User: The target is endoribonuclease MazF9 from Mycobacterium tuberculosis.

Target sequence: MMRRGEIWQVDLDPARGSEANNQRPAVVVSNDRANATATRLGRGVITVVPVTSNIAKVYPFQVLLSATTTGLQVDCKAQAEQIRSIATERLLRPIGRVSAAELAQLDEALKLHLDLWS

Starting minibinder: SPEELKRRFDSRADEIRRFVEEQGFSDRMKRKVDRFLRFVGSNFESARRARNIGVMRQIADSFVEHLRDYLSRDGSEEARILAEFLRRRFG

Backbone model:
């Protein structure tokens, strides 16, 4: 079962038209009760934040992730503004997990992006 | 230089914190500003540990504008006062 804060390789393809297909890391951000239900059903959905190694710019709603603590091959960023629902069969394999500090930062990034800071 | 970018980031963040304290803003506004500055500061420090000068510069150059944008949605007089200070001082 995937758990909140885990990093999984995910298949984010469907290609539309001629778009290249991509697999990439993503951070699971749905709560673990929801994650357990989706796993038990075998066809449920979970919520993830995609990760990219393109860290040339980091906006306020993005979070740097350290390769040294996460299991990622290089330093990356989580893109909270790219939060999306995916079917559980799109999860390919576990990679690692974000640190407690990184998860707290990602929570703040999500709240900032969704205008939930109050 | 990394040292110059850190000094610029810290100096601006400190000036903002001092203004908020000197104005005697509500606890709500103090917490809101502190939360924002800690959030961007965490990303700045992560870039510094990674030795990513480009990201350090991008954060140091843009975080005040992002704070102004965030404050623009608050609606309080305190947010308006702070946003005007940021515009005058750093705009």
């Amino acid at each position: 079962m995937m758990r909140r804060g885990e990093i999984w390789q995910v298949d984010l393809d469907p290609a539309r038209g001629s778009e290249a297909n991509n697999q990439r890391p993503a951070v699971v951000v749905s709560n673990d009760r929801a994650n357990a239900t989706a796993t038990r059903l075998g066809r449920g959905v979970i919520t993830v934040v995609p990760v990219t190694s393109n860290i040339a710019k980091v906006y306020p709603f993005q979070v740097l992730l350290s390769a040294t603590t996460t299991g990622l091959q290089v330093d990356c960023k989580a893109q909270a503004e790219q939060i999306r629902s995916i079917a559980t069969e799109r999860l390919l394999r576990p990679i690692g997990r974000v640190s407690a500090a990184e998860l707290a930062q990602l929570d703040e990034a999500l709240k900032l992006h969704l205008d939930l800071w109050s | 230089s990394p040292e110059e970018l850190k000094r610029r980031f810290d100096s601006r963040a400190d000036e903002i914190r001092r203004f908020v304290e000197e104005q005697g803003f509500s606890d709500r506004m103090k917490r809101k500003v502190d939360r924002f500055l800690r959030f961007v500061g965490s990303n700045f420090e992560s870039a510094r540990r990674a030795r990513n000068i480009g990201v350090m510069r991008q954060i140091a150059d843009s975080f005040v504008e992002h704070l102004r944008d965030y404050l623009s949605r608050d609606g309080s007089e305190e947010a308006r006062i702070l946003a005007e200070f940021l515009r005058r001082r750093f705009g």

All structures and binding outcomes here are computed predictions, not measurements.

Does Asn43His reduce the binder's predicted hold on the target?

Model: Yes, the predicted hold is reduced, so the starting design remains the baseline. In binder helix 2, histidine keeps asparagine's hydrogen bond to the target's Gln62 backbone and adds packing against Val63 and Gln105. However, binder Ser46 loses target Leu64, suggesting that the ring unsettles its neighbours.

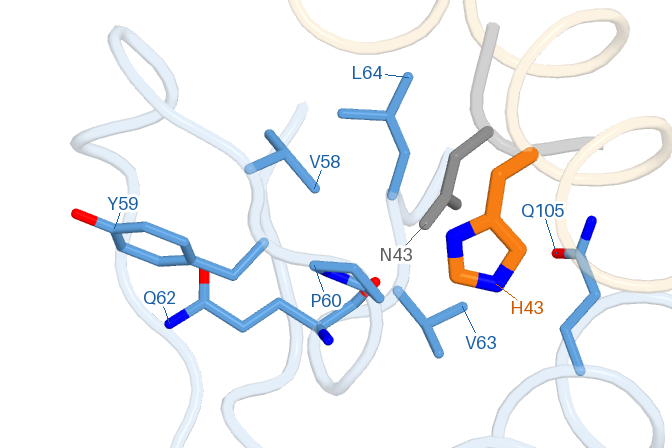
Asn43His, old side chain gray and new orange, with target Gln62, Val63 and Gln105 in blue. Each close-up shows one of several predicted models, with close polar atoms joined by dashes; the text counts only contacts that most of the models share.

User: Is binding predicted to improve with Ser42Ala, Ala50Met and His66Gln?

Model: Yes, it is predicted to be far better, and this candidate becomes the baseline. In helix 2, Ala50 only grazes target Asp75, whereas methionine reaches Leu64, Leu65, Ser66 and Asp75. Binder Ala42 settles against target Gln105, and Gln66 in helix 3 retains target Pro60. Methionine's reach plausibly helps, but the edits share the credit.

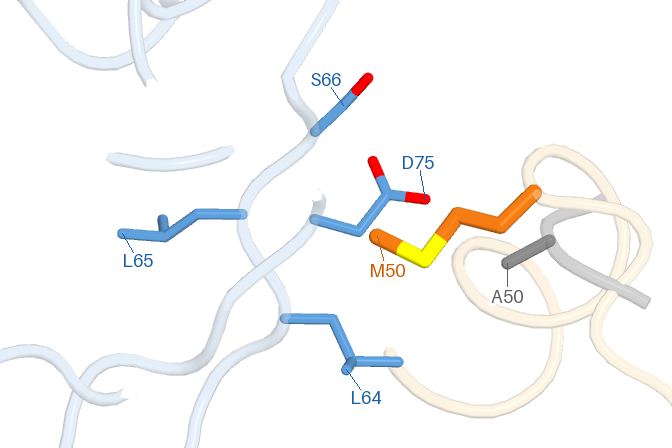
Ala50Met with target Leu64, Leu65, Ser66 and Asp75.

User: True or false: with Phe39His and Gln58Leu, modelled binding is less tight than the baseline's.

Model: True, modelled binding is far weaker. In helix 2, the polar histidine gains hydrogen bonds to the target backbone but surrenders phenylalanine's packing against target Phe61, Val63, Gln105 and Glu108. In helix 3, leucine cannot make glutamine's hydrogen bond to the target's Val58 backbone. Either loss could matter.

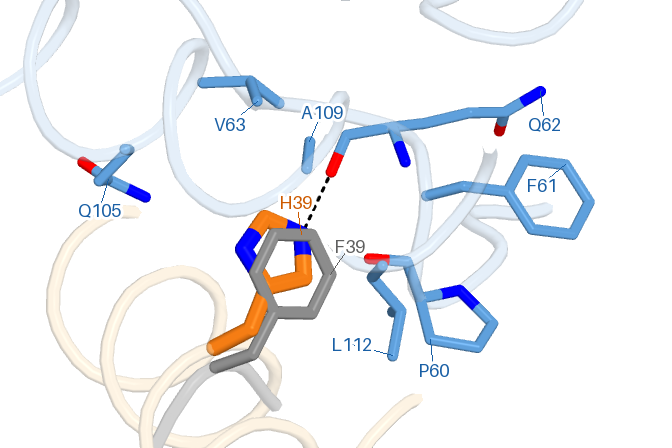
Phe39His with target Pro60, Phe61 and Gln62.

User: Do Arg35Trp, Asn52Val and Gln66Trp loosen the predicted hold?

Model: Yes, the predicted hold loosens. Trp35 in helix 2 trades a salt bridge to target Glu108 for a hydrogen bond and packing. The binder's loop residue Val52 meets target Ile55, and Trp66 stays against target Pro60. Binder Phe39 and Asn43 both lose contacts, perhaps because of the added bulk.

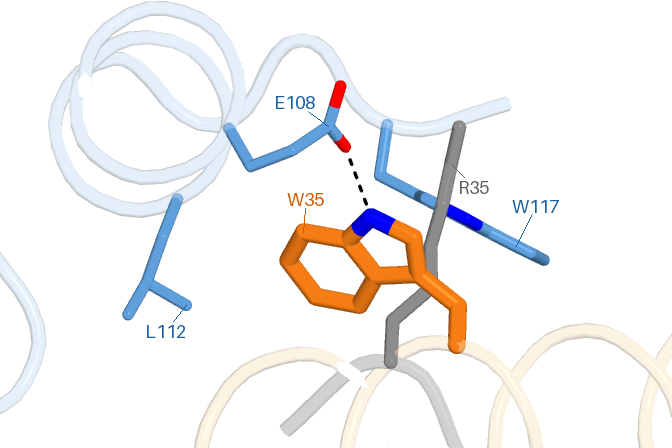
Arg35Trp with target Glu108, Leu112 and Trp117.

User: Is the binder expected to bind better with Arg31Ser?

Model: No, expected binding is about the same, and the baseline stands. This helix 2 arginine only brushes target Ser118, and serine makes no lasting contact, so there seems little to lose.

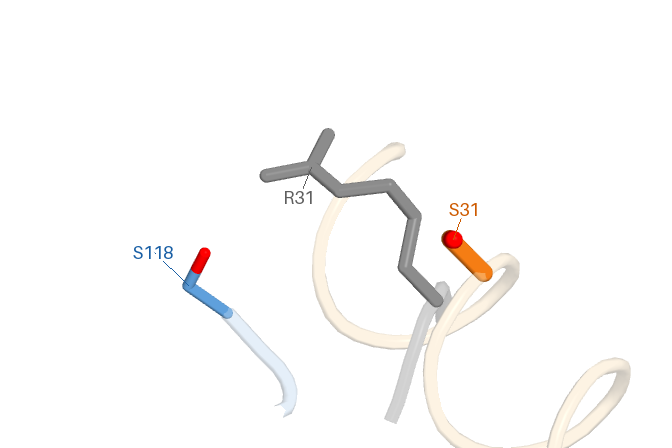
Arg31Ser with target Ser118.

User: True or false: the Phe39Trp candidate is predicted to bind less tightly.

Model: False; it is predicted to bind more tightly and becomes the baseline. Tryptophan keeps target Phe61 and Ala109, exchanges Val63, Gln105 and Glu108 for Tyr59, Pro60 and Leu112, and hydrogen bonds to the Gln62 backbone. A broad ring carrying a hydrogen bond donor seems to suit this largely nonpolar patch.

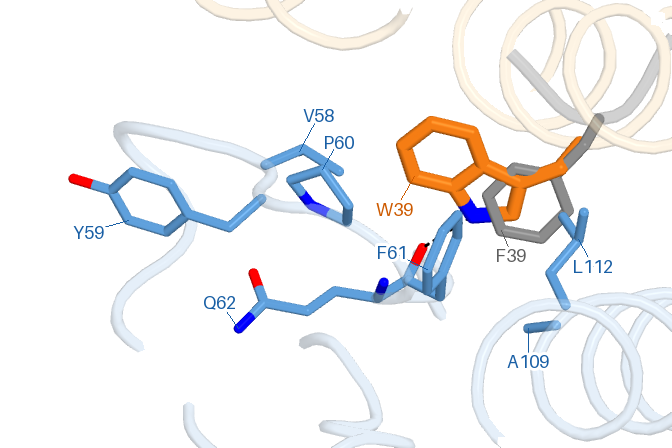
Phe39Trp with target Tyr59, Pro60, Phe61, Gln62 and Leu112.

User: Do Lys32Arg, Gln66Tyr and Tyr70Met reduce the modelled hold?

Model: Yes, the modelled hold is greatly reduced. Position 32 in helix 2 nearly lets go of target Trp117. In helix 3, Tyr66 gains target Tyr59 but forfeits the bond to the Val58 backbone, while Met70 leaves target Phe61 and Leu112 for Trp117. No single edit can be blamed.

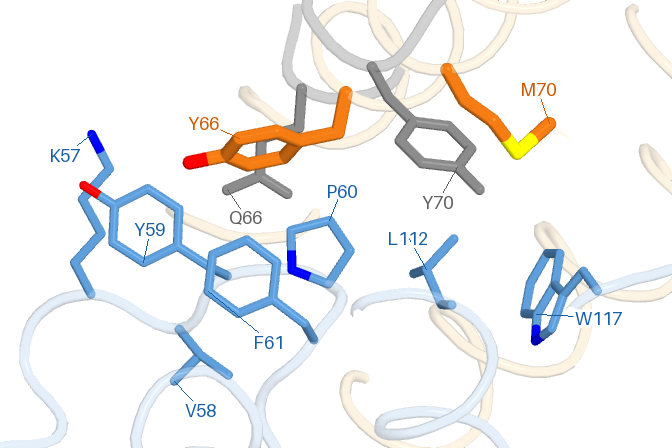
Gln66Tyr and Tyr70Met with target Val58, Tyr59, Phe61 and Trp117.

User: Is computed binding better with Ser46Thr and Gln58Tyr?

Model: No, computed binding is worse. Thr46 in helix 2 rests against target Leu64, as serine does. Binder Tyr58 lies against target Lys57 and Val58 but lacks glutamine's hydrogen bond to the backbone there, which packing may not replace.

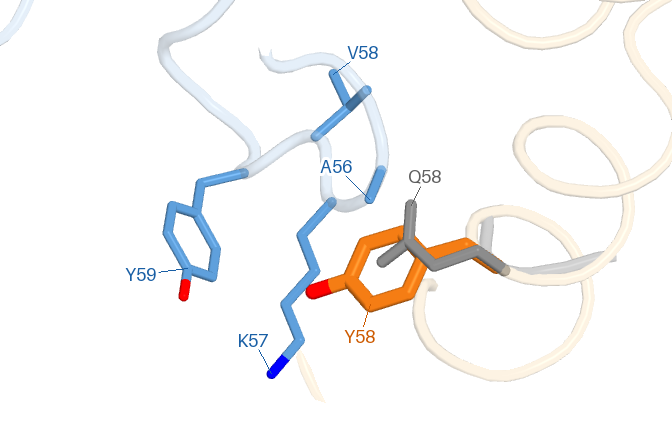
Gln58Tyr with target Lys57 and Val58.

User: True or false: Arg35Asn with Tyr70Val makes predicted binding less tight.

Model: True, predicted binding is much weaker. Binder Asn35 keeps only target Trp117, losing arginine's salt bridge to Glu108 and its bonds to the Leu116 and Ser118 backbones. Binder Val70 loses target Phe61 and Leu112. Both replacements may be too short.

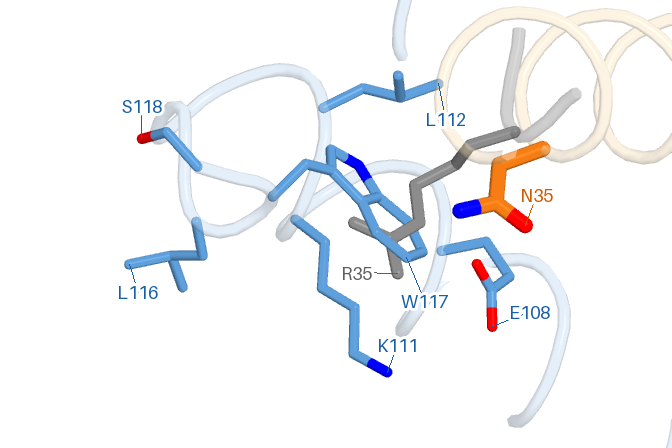
Arg35Asn with target Glu108, Leu116, Trp117 and Ser118.

User: Does Ala42His weaken the expected hold?

Model: Yes, the expected hold weakens. Histidine keeps alanine's contact with target Gln105, adding Glu102 and a bond to the Leu64 backbone. Yet neighbouring binder Asn43 loses its hydrogen bond to target Gln105, so a small residue may fit better here.

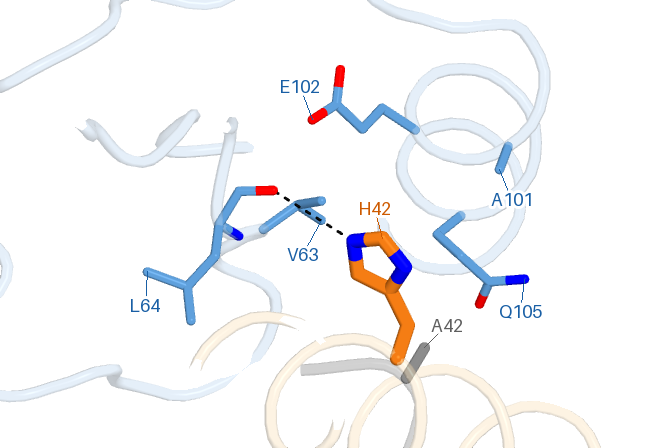
Ala42His with target Leu64, Glu102 and Gln105.

User: Does Met50Gln give better modelled binding?

Model: No, modelled binding is far worse. Glutamine retains target Asp75 but loses Leu64 and Ser66. Since the two side chains are similar in length, methionine's nonpolar character probably matters.

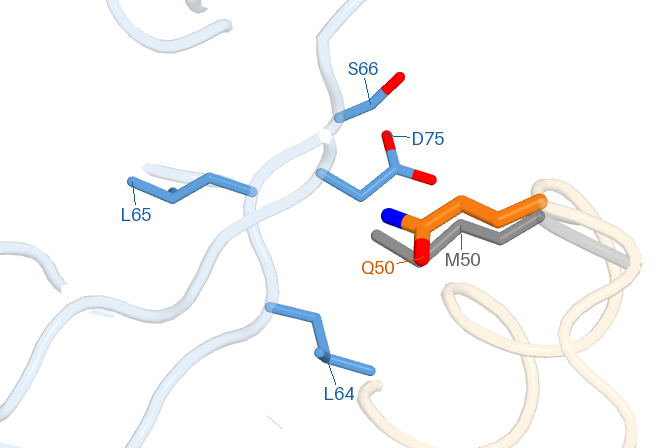
Met50Gln with target Leu64, Ser66 and Asp75.

User: True or false: the Phe36Met candidate is computed to bind less tightly.

Model: True, its computed binding is weaker. This helix 2 side chain moves from target Phe61 to Trp117, and binder Lys32 and Arg35 lose contacts. A flexible chain may substitute poorly for packing between aromatic rings.

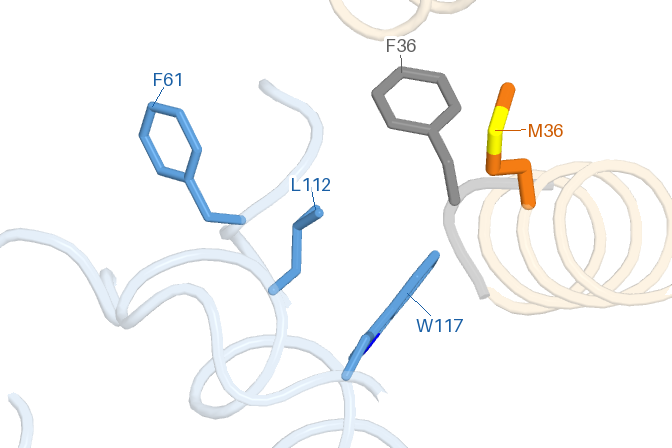
Phe36Met with target Phe61, Leu112 and Trp117.

User: Do Met50Lys, Val55Trp and Tyr70Val reduce the predicted hold?

Model: Yes, the predicted hold drops sharply. Binder Lys50 hydrogen bonds to target Ser66 but abandons Leu64 and Asp75. Trp55 in helix 3 spreads from target Ile55 onto Val58 and Leu64, while binder Val70 again loses contact. The whole binder also shifts, further obscuring each edit's part.

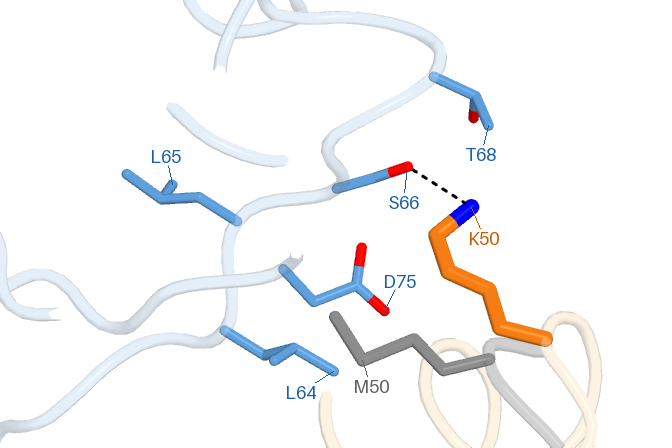
Met50Lys with target Leu64, Ser66 and Asp75.

User: Is binding expected to be better with Arg35Leu and Ser62Ala?

Model: Yes, expected binding is better, and this candidate becomes the baseline. Binder Leu35 keeps target Leu112 and Trp117, shedding both the Glu108 salt bridge and a possible repulsion from Lys111. Binder Arg28 and Arg31 now also meet target Trp117. Position 62 in binder helix 3 has no stable target contact either way, but alanine may steady the helix, so either edit could contribute.

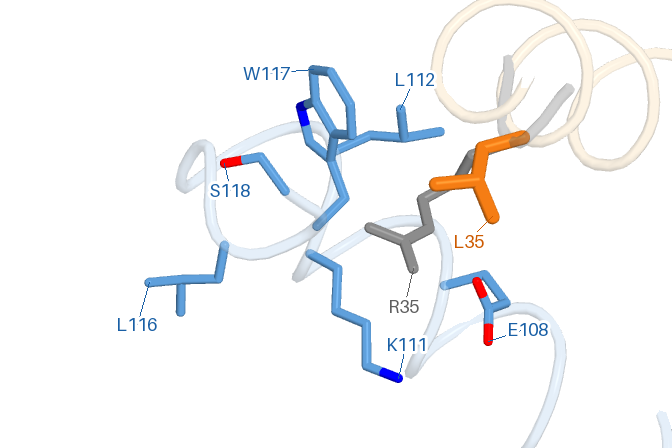
Arg35Leu with target Glu108, Lys111, Leu112 and Trp117.

User: True or false: Arg31Leu, Phe36Trp and Trp39Thr make modelled binding less tight.

Model: False; modelled binding is roughly equal, and the baseline stays. Binder Thr39 gains target Glu108 but loses Tyr59, Phe61 and the bond to Gln62. Binder Trp36 moves from target Phe61 to Pro60 and Leu112, and binder Leu31 keeps target Trp117. The larger ring at 36 may compensate for the smaller residue at 39.

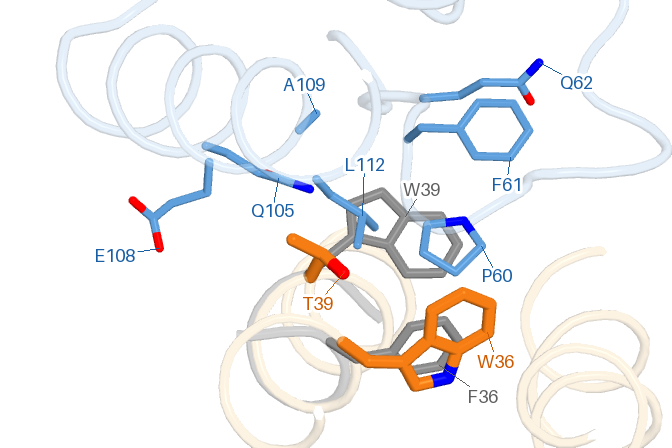
Trp39Thr and Phe36Trp with target Pro60, Phe61 and Leu112.

User: Does Val55Ala lessen the computed hold?

Model: No, the computed hold is essentially unaffected, and the baseline keeps valine. Alanine loses the contact with target Ile55, which apparently contributes little.

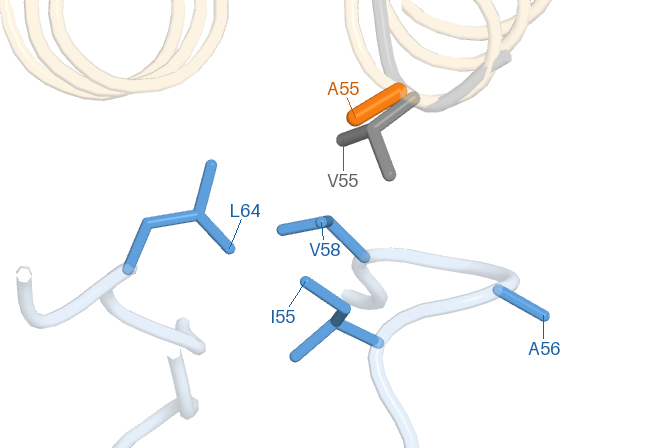
Val55Ala with target Ile55 and Val58.

User: Which candidate ranks highest overall?

Model: The one carrying Arg35Leu, Phe39Trp, Ser42Ala, Ala50Met, Ser62Ala and His66Gln. It is predicted to bind far better than the starting design, with a confidently modelled interface.

Its sequence: SPEELKRRFDSRADEIRRFVEEQGFSDRMKRKVDLFLRWVGANFESARRMRNIGVMRQIADAFVEQLRDYLSRDGSEEARILAEFLRRRFG

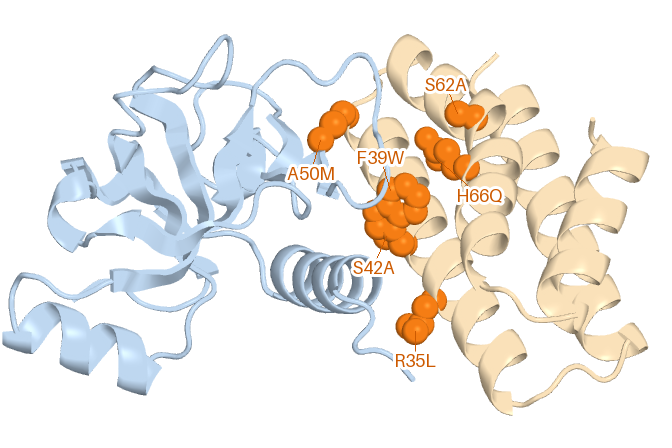
The final complex, target pale blue and binder pale orange, with side chains that differ from the start as orange spheres.

User: What does this target want from a binder?

Model: The predictions favor nonpolar packing from helix 2, supported by hydrogen bonds to the target's backbone. Single edits make the clearest case for binder Met50 against target Leu64 and Ser66, and for binder Trp39 and Phe36 around target Phe61, although threonine at 39 is tolerated alongside Trp36 and Leu31. They also favor compact Ala42 and hydrogen-bonding Asn43 beside target Gln105.

With less certainty, grouped edits point to binder Leu35 and Tyr70 against target Leu112 and Trp117, and to binder Gln58 and Gln66 bonding to the target's Val58 backbone. Binder positions 31 and 55 tolerate smaller residues.

The predictions disfavor polar or charged replacements for binder Met50, histidine at 42 or 43, methionine at 36, and combinations that remove Tyr70's ring or those glutamines' hydrogen bonds.